Biochemist: The target is the carrier domain of enniatin synthetase from Fusarium oxysporum: SSGTDTETKLESIWITSLDLEPGSANMSATFFEMGGNSIIAIKMVNMARSNGIELKVSDIYQNPTLAGLKAIVIGTS

The starting design is an antibody Fv: VH: QITLKESGPTLVKPTQTLTLTCTFSGFSLTTGGVSISWIRQPPGKALEWLALIGWNDKKYNNPSLKSRLTVTKDTSKNQVVLTMTNMDPVDTATYYCARGIQGLVFGYWGQGTLVTVSS VL: DIQMTQSPSSLSTSVGDRVTITCRASQGILDILAWYQQKPGKAPKLLIYEADSLRSGVASRFSGSGSGTDFTFTISSLQPEDVATYFCQQNFSEPPTFGQGTKLEIK

Backbone model:
């Protein structure tokens, strides 16, 4: 429900920020392994907050997998 | 013990190309998420971010300086090189290389090198 | 580019005093703002990131607050070794940009 909607939005933001193919999300690969960098991290945070999802750059660096980030945003929103 | 150190000429003439080398230790530029930025500070003025190069070889330049900047790396030598073309007296500044603790939050800096551009 | 405007440009005060420096961004930057200390002839030293997160090893008398466009840096009780220039930096949008700094002196 609302947690599932938040996770779905975050996954979409991940795919868009990293310029990945739809449906290609890997829950255990790191943001950096998928081509992420500091500039992409800022874009991702901006998109997340524009969608009402509380996310910090430090969250991405400390929990760099999509699974880890999903857990963080559920816990902080 | 993360360290960075800038090296290169301290005096260049207008129109010349500046080449600066950042030699670093205590980390590898192959580590995911790591990048090195070049930042300058004209005497008495604000810092200006110039460019970065990342672990995945992606490069980003400050749009205000566009094609004047080239950044390259040699991960086997722990070095990053900045090249800046068509130097002008307004480019006189202390040049730093820096590494972020996360993204572009610069927790590790070289000592800086003053580059003077004059005839 | 996002312009960062600091106030005041200089400040002279006494040991033990509370110091407040402000930074204003030309557009919203969430909490993606850092504060640095720089002494003459030295590289900047990172004190605070994400507006209010104190870097490990930095004295607890330093603190930050704010979000959006208005940010505040505070030294709760000024010490002699705090004489320096302090400046903010946004890294919300490329390129990251810096304030011009506040020079802090002791009377």
């Amino acid at each position: 429900s609302s947690g599932t909607d938040t996770e779905t939005k975050l996954e979409s933001i991940w795919i868009t920020s990293l310029d990945l193919e739809p449906g290609s999300a890997n829950m255990s690969a790191t943001f950096f392994e998928m081509g992420g960098n500091s500039i992409i991290a800022i874009k991702m945070v901006n998109m997340a907050r524009s969608n009402g999802i509380e996310l910090k750059v430090s969250d991405i660096y400390q929990n760099p997998t999509l699974a880890g980030l999903k857990a963080i945003v559920i816990g902080t929103s | 013990q993360i360290t960075l150190k800038e090296s290169g000429p301290t005096l260049v003439k207008p129109t010349q190309t500046l080449t600066l080398t950042c030699t670093f230790s205590g980390f590898s530029l192959t580590t995911g998420g790591v990048s090195i930025s070049w930042i300058r500070q004209p005497p008495g003025k604000a810092l200006e971010w110039l460019a970065l190069i990342g672990w995945n070889d992606k490069k980003y330049n400050n749009p205000s300086l566009k094609s004047r900047l080239t950044v390259t790396k040699d991960t086997s030598k722990n070095q990053v090189v900045l090249t800046m073309t068509n130097m002008d007296p307004v480019d006189t500044a202390t040049y730093y290389c820096a590494r972020g603790i996360q993204g572009l939050v610069f927790g590790y800096w070289g000592q800086g090198t003053l580059v003077t551009v004059s005839s | 580019d996002i312009q960062m405007t600091q106030s005041p440009s200089s400040l002279s005060t006494s040991v033990g005093d509370r110091v407040t420096i402000t930074c204003r961004a030309s557009q919203g930057i969430l909490d993606i703002l850092a504060w640095y200390q720089q002494k003459p002839g030295k590289a900047p030293k990172l004190l605070i990131y994400e507006a209010d997160s104190l870097r490990s090893g930095v004295a607890s008398r330093f603190s930050g607050s704010g979000s959006g466009t208005d940010f505040t840096f505070t030294i709760s009780s000024l010490q002699p070794e705090d004489v320096a220039t302090y400046f903010c930096q946004q890294n919300f949008s490329e390129p990251p940009t810096f304030g011009q700094g506040t020079k802090l002196e002791i009377k």

How does it sit on the target?

Structural biologist: All structures and outcomes here are computed predictions, with no experiment to confirm them. H: and L: mark the binder's heavy and light chains, each numbered sequentially, and unprefixed residues belong to the target.

The site is mostly helical. H:Trp55 lies against target Phe32, H:Leu104 against Ser38, and H:Leu52, H:Tyr60 and L:Glu94 against Ile39. H:Gln102 and H:Gly103 meet target Tyr61, while the light chain reaches Asn46, Arg49 and the stretch from Lys56 to Ser58. This design is the reference until a mutant outranks it.

Biochemist: Would L:Asp31Tyr/L:Phe92Leu help or hurt the interaction?

Structural biologist: It is predicted to hurt. In the reference, L:Asp31 in CDR-L1 forms salt bridges with target Arg49 and Lys56, and L:Phe92 in CDR-L3 rests on Asn46. The mutant has no reliable placement. Losing a negative charge beside basic residues may matter, but the mutations cannot be judged separately.

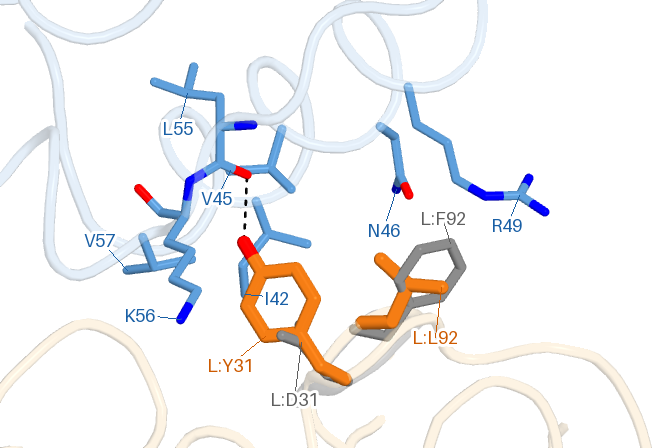
L:Asp31Tyr/L:Phe92Leu near target Asn46, Arg49 and Lys56, with old side chains gray, new ones orange and target residues blue. Here and below, any dashes link polar atoms that lie close in one sampled model; the description keeps to bonds found in a majority of the models.

Biochemist: Is H:Gly33Gln/H:Leu104Pro predicted to bind more strongly?

Structural biologist: No, it appears to bind more weakly, and its modelled position is uncertain. H:Gly33 in CDR-H1 grazes target Phe32 and Tyr61, while H:Leu104 in CDR-H3 meets Ser38. Glutamine might crowd the aromatic rings, or proline might distort CDR-H3.

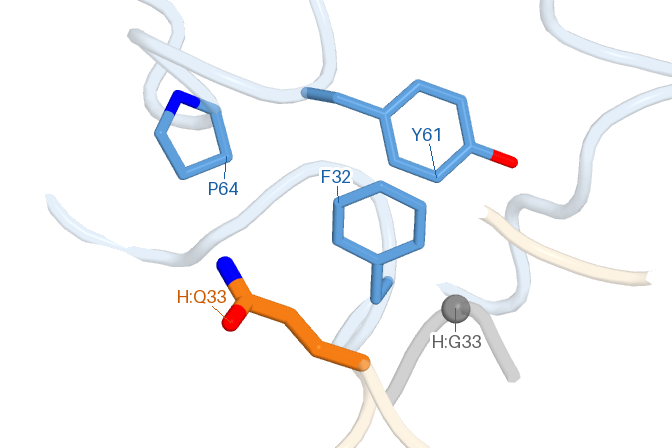
H:Gly33Gln beside target Phe32, Tyr61 and Pro64.

Biochemist: Does L:Glu50Tyr weaken the interaction?

Structural biologist: Yes, according to the prediction. L:Glu50 in CDR-L2 lies against target Lys56 and hydrogen-bonds to the Ser58 side chain and the backbone of Val57 and Ser58. No dependable pose emerges with tyrosine, whose bulky ring and hydroxyl probably cannot reproduce the carboxylate's network.

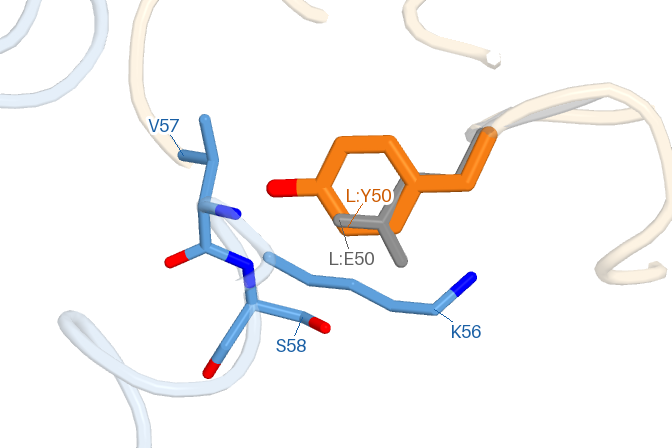
L:Glu50Tyr laid onto the reference pose, with target Lys56, Val57 and Ser58.

Biochemist: Does H:Gly33Lys/L:Leu30Asp show enhanced affinity over the reference?

Structural biologist: No, predicted affinity is diminished. L:Leu30 in CDR-L1 leans on target Arg49. Aspartate could complement that charge, but it gives up nonpolar surface, and lysine adds bulk near target Phe32 and Tyr61. The modelled complex is too uncertain to tell which matters.

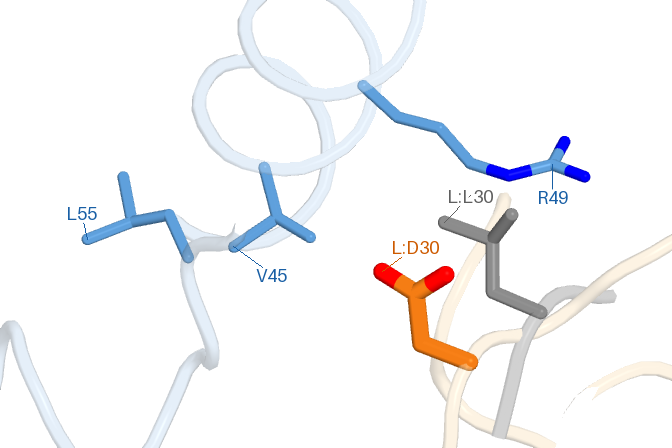
L:Leu30Asp with target Val45, Arg49 and Leu55.

Biochemist: Does H:Gly33Leu/H:Leu104Tyr retain less affinity than the reference?

Structural biologist: Yes, it is expected to retain less. Both residues grow, near target Phe32 and Ser38 respectively, and no clear binding mode results. Crowding at H:Gly33 would fit glutamine, lysine and leucine alike, though each comes with another mutation.

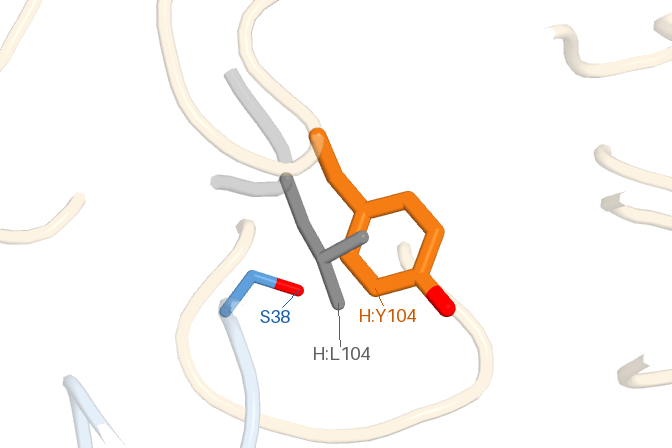
H:Leu104Tyr beside target Ser38.

Biochemist: Would H:Lys58Arg/L:Asp31Pro help or hurt?

Structural biologist: Hurt, the prediction says. H:Lys58 in CDR-H2 only brushes target Asn37, and arginine keeps its charge. Proline removes the acid that pairs with target Arg49 and Lys56 and constrains the backbone. That makes it the likelier cause, though there is no trustworthy pose to check.

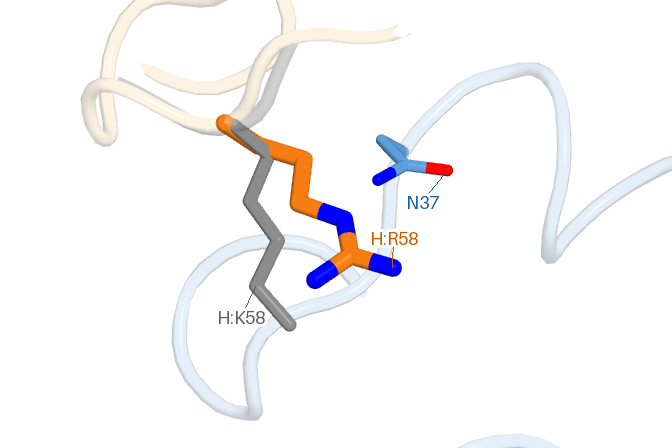
H:Lys58Arg superimposed on the reference pose, near target Asn37.

Biochemist: Is L:Asp31Glu/L:Glu50His predicted to bind more strongly?

Structural biologist: No, it is predicted to bind more weakly, with its placement unresolved. Glutamate keeps the charge facing target Arg49 and Lys56 but lengthens the reach. Histidine, like tyrosine earlier, takes away the carboxylate bonded to Val57 and Ser58, a plausible shared cause.

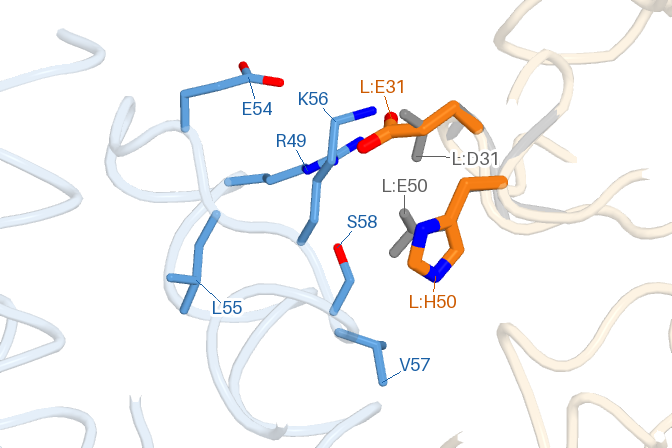
L:Asp31Glu/L:Glu50His laid onto the reference pose, with target Arg49, Lys56, Val57 and Ser58.

Biochemist: Does L:Asn91Phe/L:Glu94Val weaken the interaction?

Structural biologist: Yes, the computed interaction weakens. In CDR-L3, L:Asn91 skims target Ile42 and L:Glu94 rests on Ile39. Nonpolar replacements would seem to suit isoleucines, yet the mutant finds no convincing pose. The contacts do not explain this result.

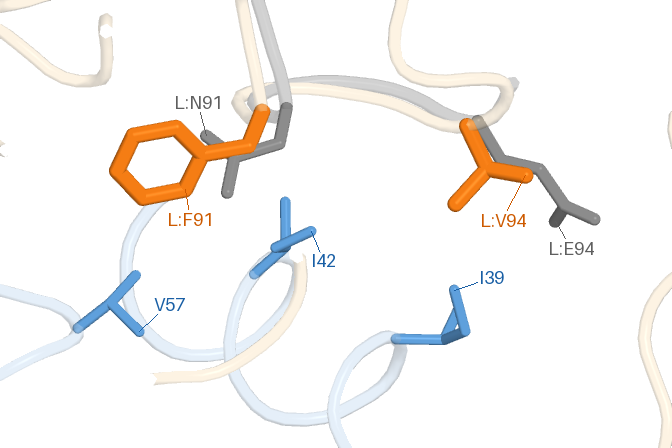
L:Asn91Phe/L:Glu94Val with target Ile39, Ile42 and Val57.

Biochemist: Does H:Gly103Asn enhance affinity?

Structural biologist: No, modelled affinity is diminished. H:Gly103 in CDR-H3 hydrogen-bonds through its backbone to target Tyr61. Asparagine's contacts cannot be assigned reliably, but this close approach may need glycine's small size or backbone freedom.

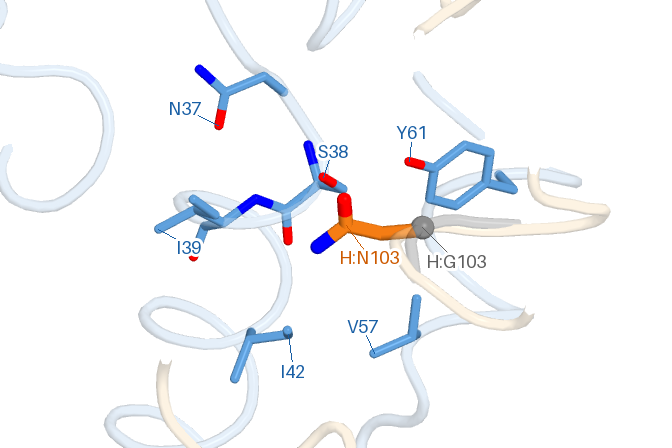
H:Gly103Asn superimposed on the reference pose, among target Ser38, Ile42 and Tyr61.

Biochemist: Does H:Ser35Glu retain less affinity than the reference?

Structural biologist: No, it is predicted to hold far more, and it becomes the reference. H:Ser35 in CDR-H1 hardly reaches target Ser38. Glutamate lies against that residue and hydrogen-bonds to both its backbone and its side chain. The extra length apparently brings a good acceptor within range of the amide and hydroxyl.

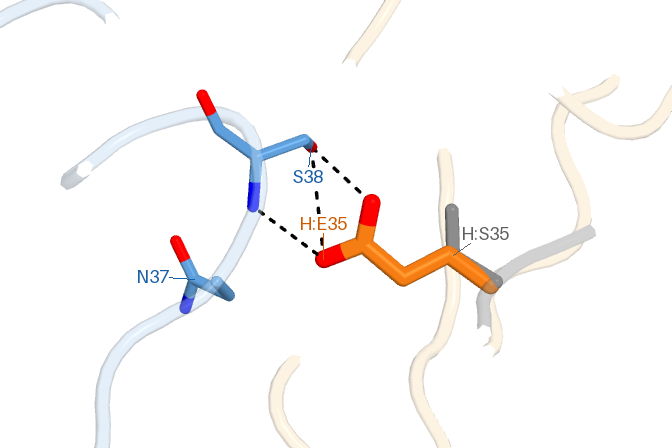
H:Ser35Glu beside target Asn37 and Ser38.

Biochemist: Would H:Glu35Leu/L:Phe92Asn help or hurt?

Structural biologist: It is predicted to hurt badly. Leucine cannot make glutamate's hydrogen bonds and scarcely meets target Ser38. H:Leu104 also loses Ser38, and H:Tyr60 loses a hydrogen bond to Asn37. L:Asn92 bonds to target Asn46 in place of phenylalanine's packing and backbone bond, while L:Leu30 gains contact with Asn46 and L:Glu50 with Ser58. The losses around Ser38 probably dominate.

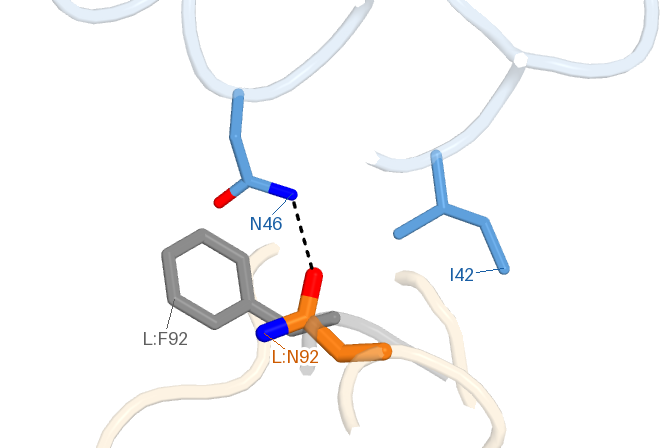
L:Phe92Asn with target Ile42 and Asn46.

Biochemist: Is H:Gly54Asp/L:Ile32Leu predicted to bind more strongly?

Structural biologist: Yes, predicted binding is stronger, and both mutations join the reference. H:Gly54 in CDR-H2 has no consistent partner, whereas aspartate touches and hydrogen-bonds to Asn37 in a target loop. In CDR-L1, leucine trades isoleucine's faint contacts with target Val45 and Asn46 for nonpolar packing against Val57. Either could supply the gain.

Elsewhere, H:Lys58 bonds to the backbone of target Gly35, the H:Gly103 backbone bonds to Ser38, and H:Leu104 reaches Ile39, although L:Asp31 loses its salt bridge with Arg49.

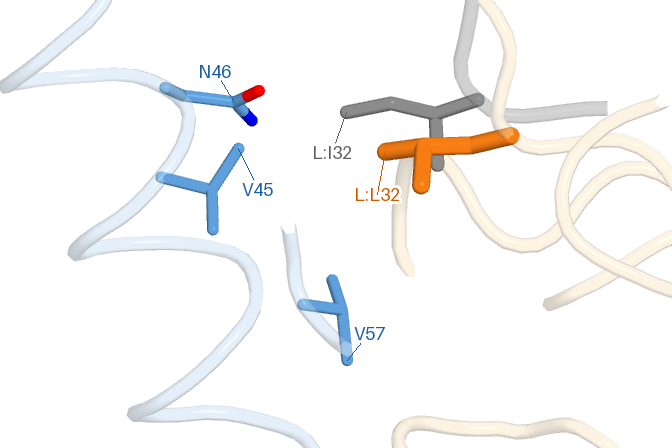
L:Ile32Leu among target Val45, Asn46 and Val57.

Biochemist: Does H:Gln102His/H:Gly103Tyr weaken the interaction?

Structural biologist: Yes, the predicted weakening is severe. In the reference, H:Gln102 lies across target Val57, Ser58 and Tyr61, and the H:Gly103 backbone bonds to Ser38 and Tyr61. The mutant cannot be placed with confidence. As with asparagine, there may be no room for tyrosine, though histidine could contribute too.

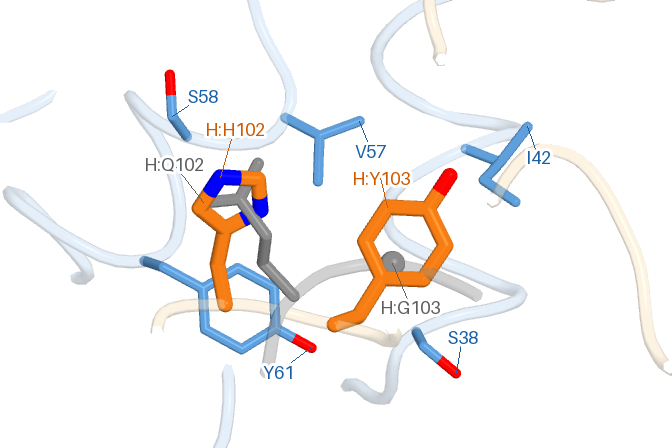
H:Gln102His/H:Gly103Tyr with target Ser38, Val57, Ser58 and Tyr61.

Biochemist: Does H:Trp55His show enhanced affinity over the reference?

Structural biologist: No, computed affinity is comparable, so tryptophan stays. In CDR-H2, it covers target Phe32 and Gly35 and hydrogen-bonds to the Gly36 backbone. Histidine bonds to the Phe32 backbone instead, and H:Gln102 loses contact with Val57. The new bond may offset what the smaller ring gives up.

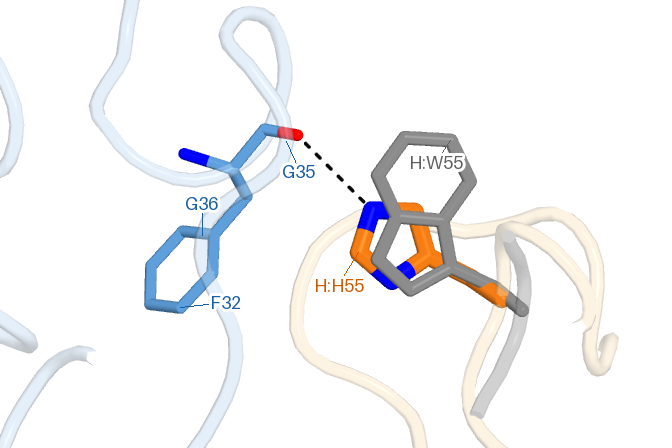
H:Trp55His beside target Phe32, Gly35 and Gly36.

Biochemist: Does H:Gly32Phe/L:Phe92Asn retain less affinity?

Structural biologist: No, it is expected to hold more, and it becomes the reference. H:Gly32 in CDR-H1 just brushes target Phe32, while the new ring settles against target Phe32 and Glu33. L:Asn92 again replaces packing and a backbone bond with a side-chain hydrogen bond to target Asn46. The added aromatic surface is a plausible source of the gain, but neither mutation appears alone.

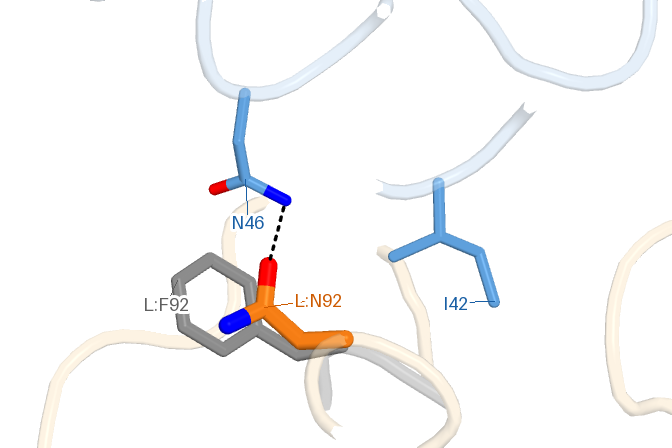
L:Phe92Asn near target Ile42 and Asn46.

Biochemist: Would L:Asn92Lys help or hurt?

Structural biologist: Neither, really, in the prediction, so asparagine stays. Lysine gives up the side-chain bond to target Asn46 but lies against it and bonds through its own backbone, as phenylalanine does. The two arrangements seem roughly equivalent.

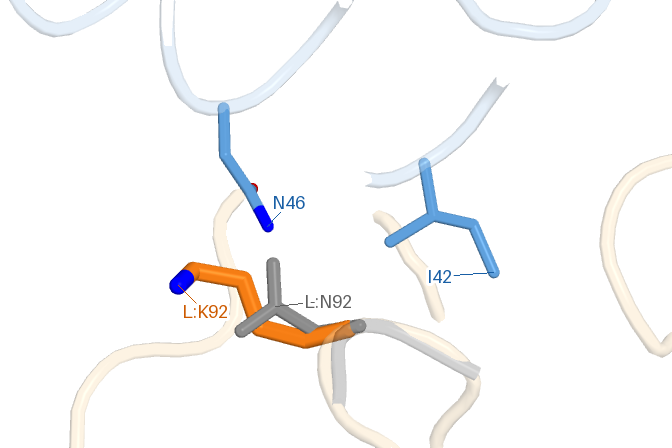
L:Asn92Lys with target Ile42 and Asn46.

Biochemist: Is L:Leu32Trp/L:Ser93Met predicted to bind more strongly?

Structural biologist: No, predicted binding is weaker. Tryptophan keeps leucine's contact with target Val57 and adds Lys56. Methionine in CDR-L3 only grazes Ile42, as serine does, along with Asn46. H:Lys58 gains contact with target Ile40, and L:Asn92 gains a backbone bond to Asn46. However, L:Glu50 loses its packing with Lys56, H:Gln102 with Val57, and H:Trp55 with target Phe32. The large indole may displace its neighbours, though methionine's share is unknown.

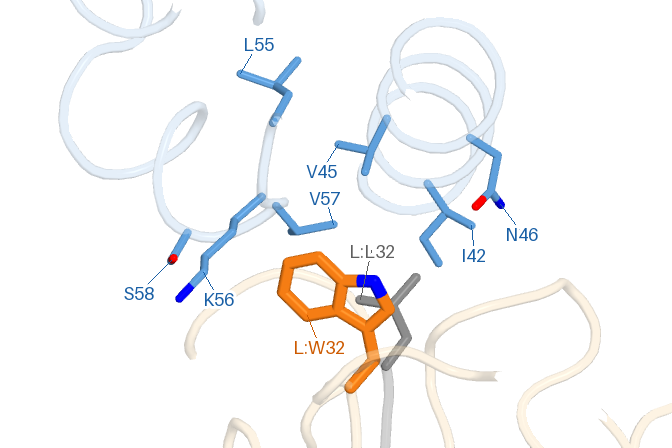
L:Leu32Trp among target Val45, Lys56, Val57 and Ser58.

Biochemist: Which design ranks best overall?

Structural biologist: The one carrying H:Gly32Phe/H:Ser35Glu/H:Gly54Asp/L:Ile32Leu/L:Phe92Asn. It ranks far above the start and has a confidently predicted interface. Its sequence is: VH: QITLKESGPTLVKPTQTLTLTCTFSGFSLTTFGVEISWIRQPPGKALEWLALIDWNDKKYNNPSLKSRLTVTKDTSKNQVVLTMTNMDPVDTATYYCARGIQGLVFGYWGQGTLVTVSS VL: DIQMTQSPSSLSTSVGDRVTITCRASQGILDLLAWYQQKPGKAPKLLIYEADSLRSGVASRFSGSGSGTDFTFTISSLQPEDVATYFCQQNNSEPPTFGQGTKLEIK

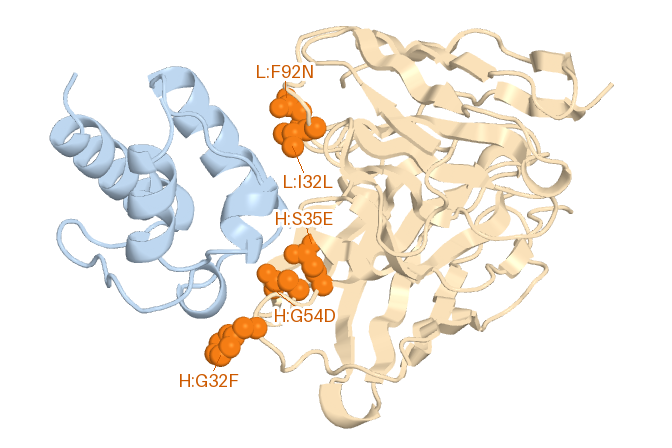
The whole final complex, with the target pale blue, the binder pale orange and side chains that differ from the start as orange spheres.

Biochemist: What does this target want from a binder?

Structural biologist: The predictions favor well-placed hydrogen-bond acceptors, most clearly H:Glu35 at target Ser38 and L:Glu50 at Val57 and Ser58, along with H:Gly103, whose backbone approaches Ser38 and Tyr61. Single mutations support each of these. Paired mutations suggest an aromatic H:Phe32 against target Phe32 and Glu33, a short acidic H:Asp54 at Asn37, a medium-sized nonpolar L:Leu32 on Val57, and an acidic L:Asp31 near Lys56. There is some freedom at H:Trp55, which tolerates histidine, and at L:Asn92, which tolerates lysine.

The predictions argue against removing those glutamates or giving H:Gly103 a side chain. More tentatively, they disfavor bulk at H:Gly33, tryptophan in place of L:Leu32, and proline at L:Asp31 or H:Leu104.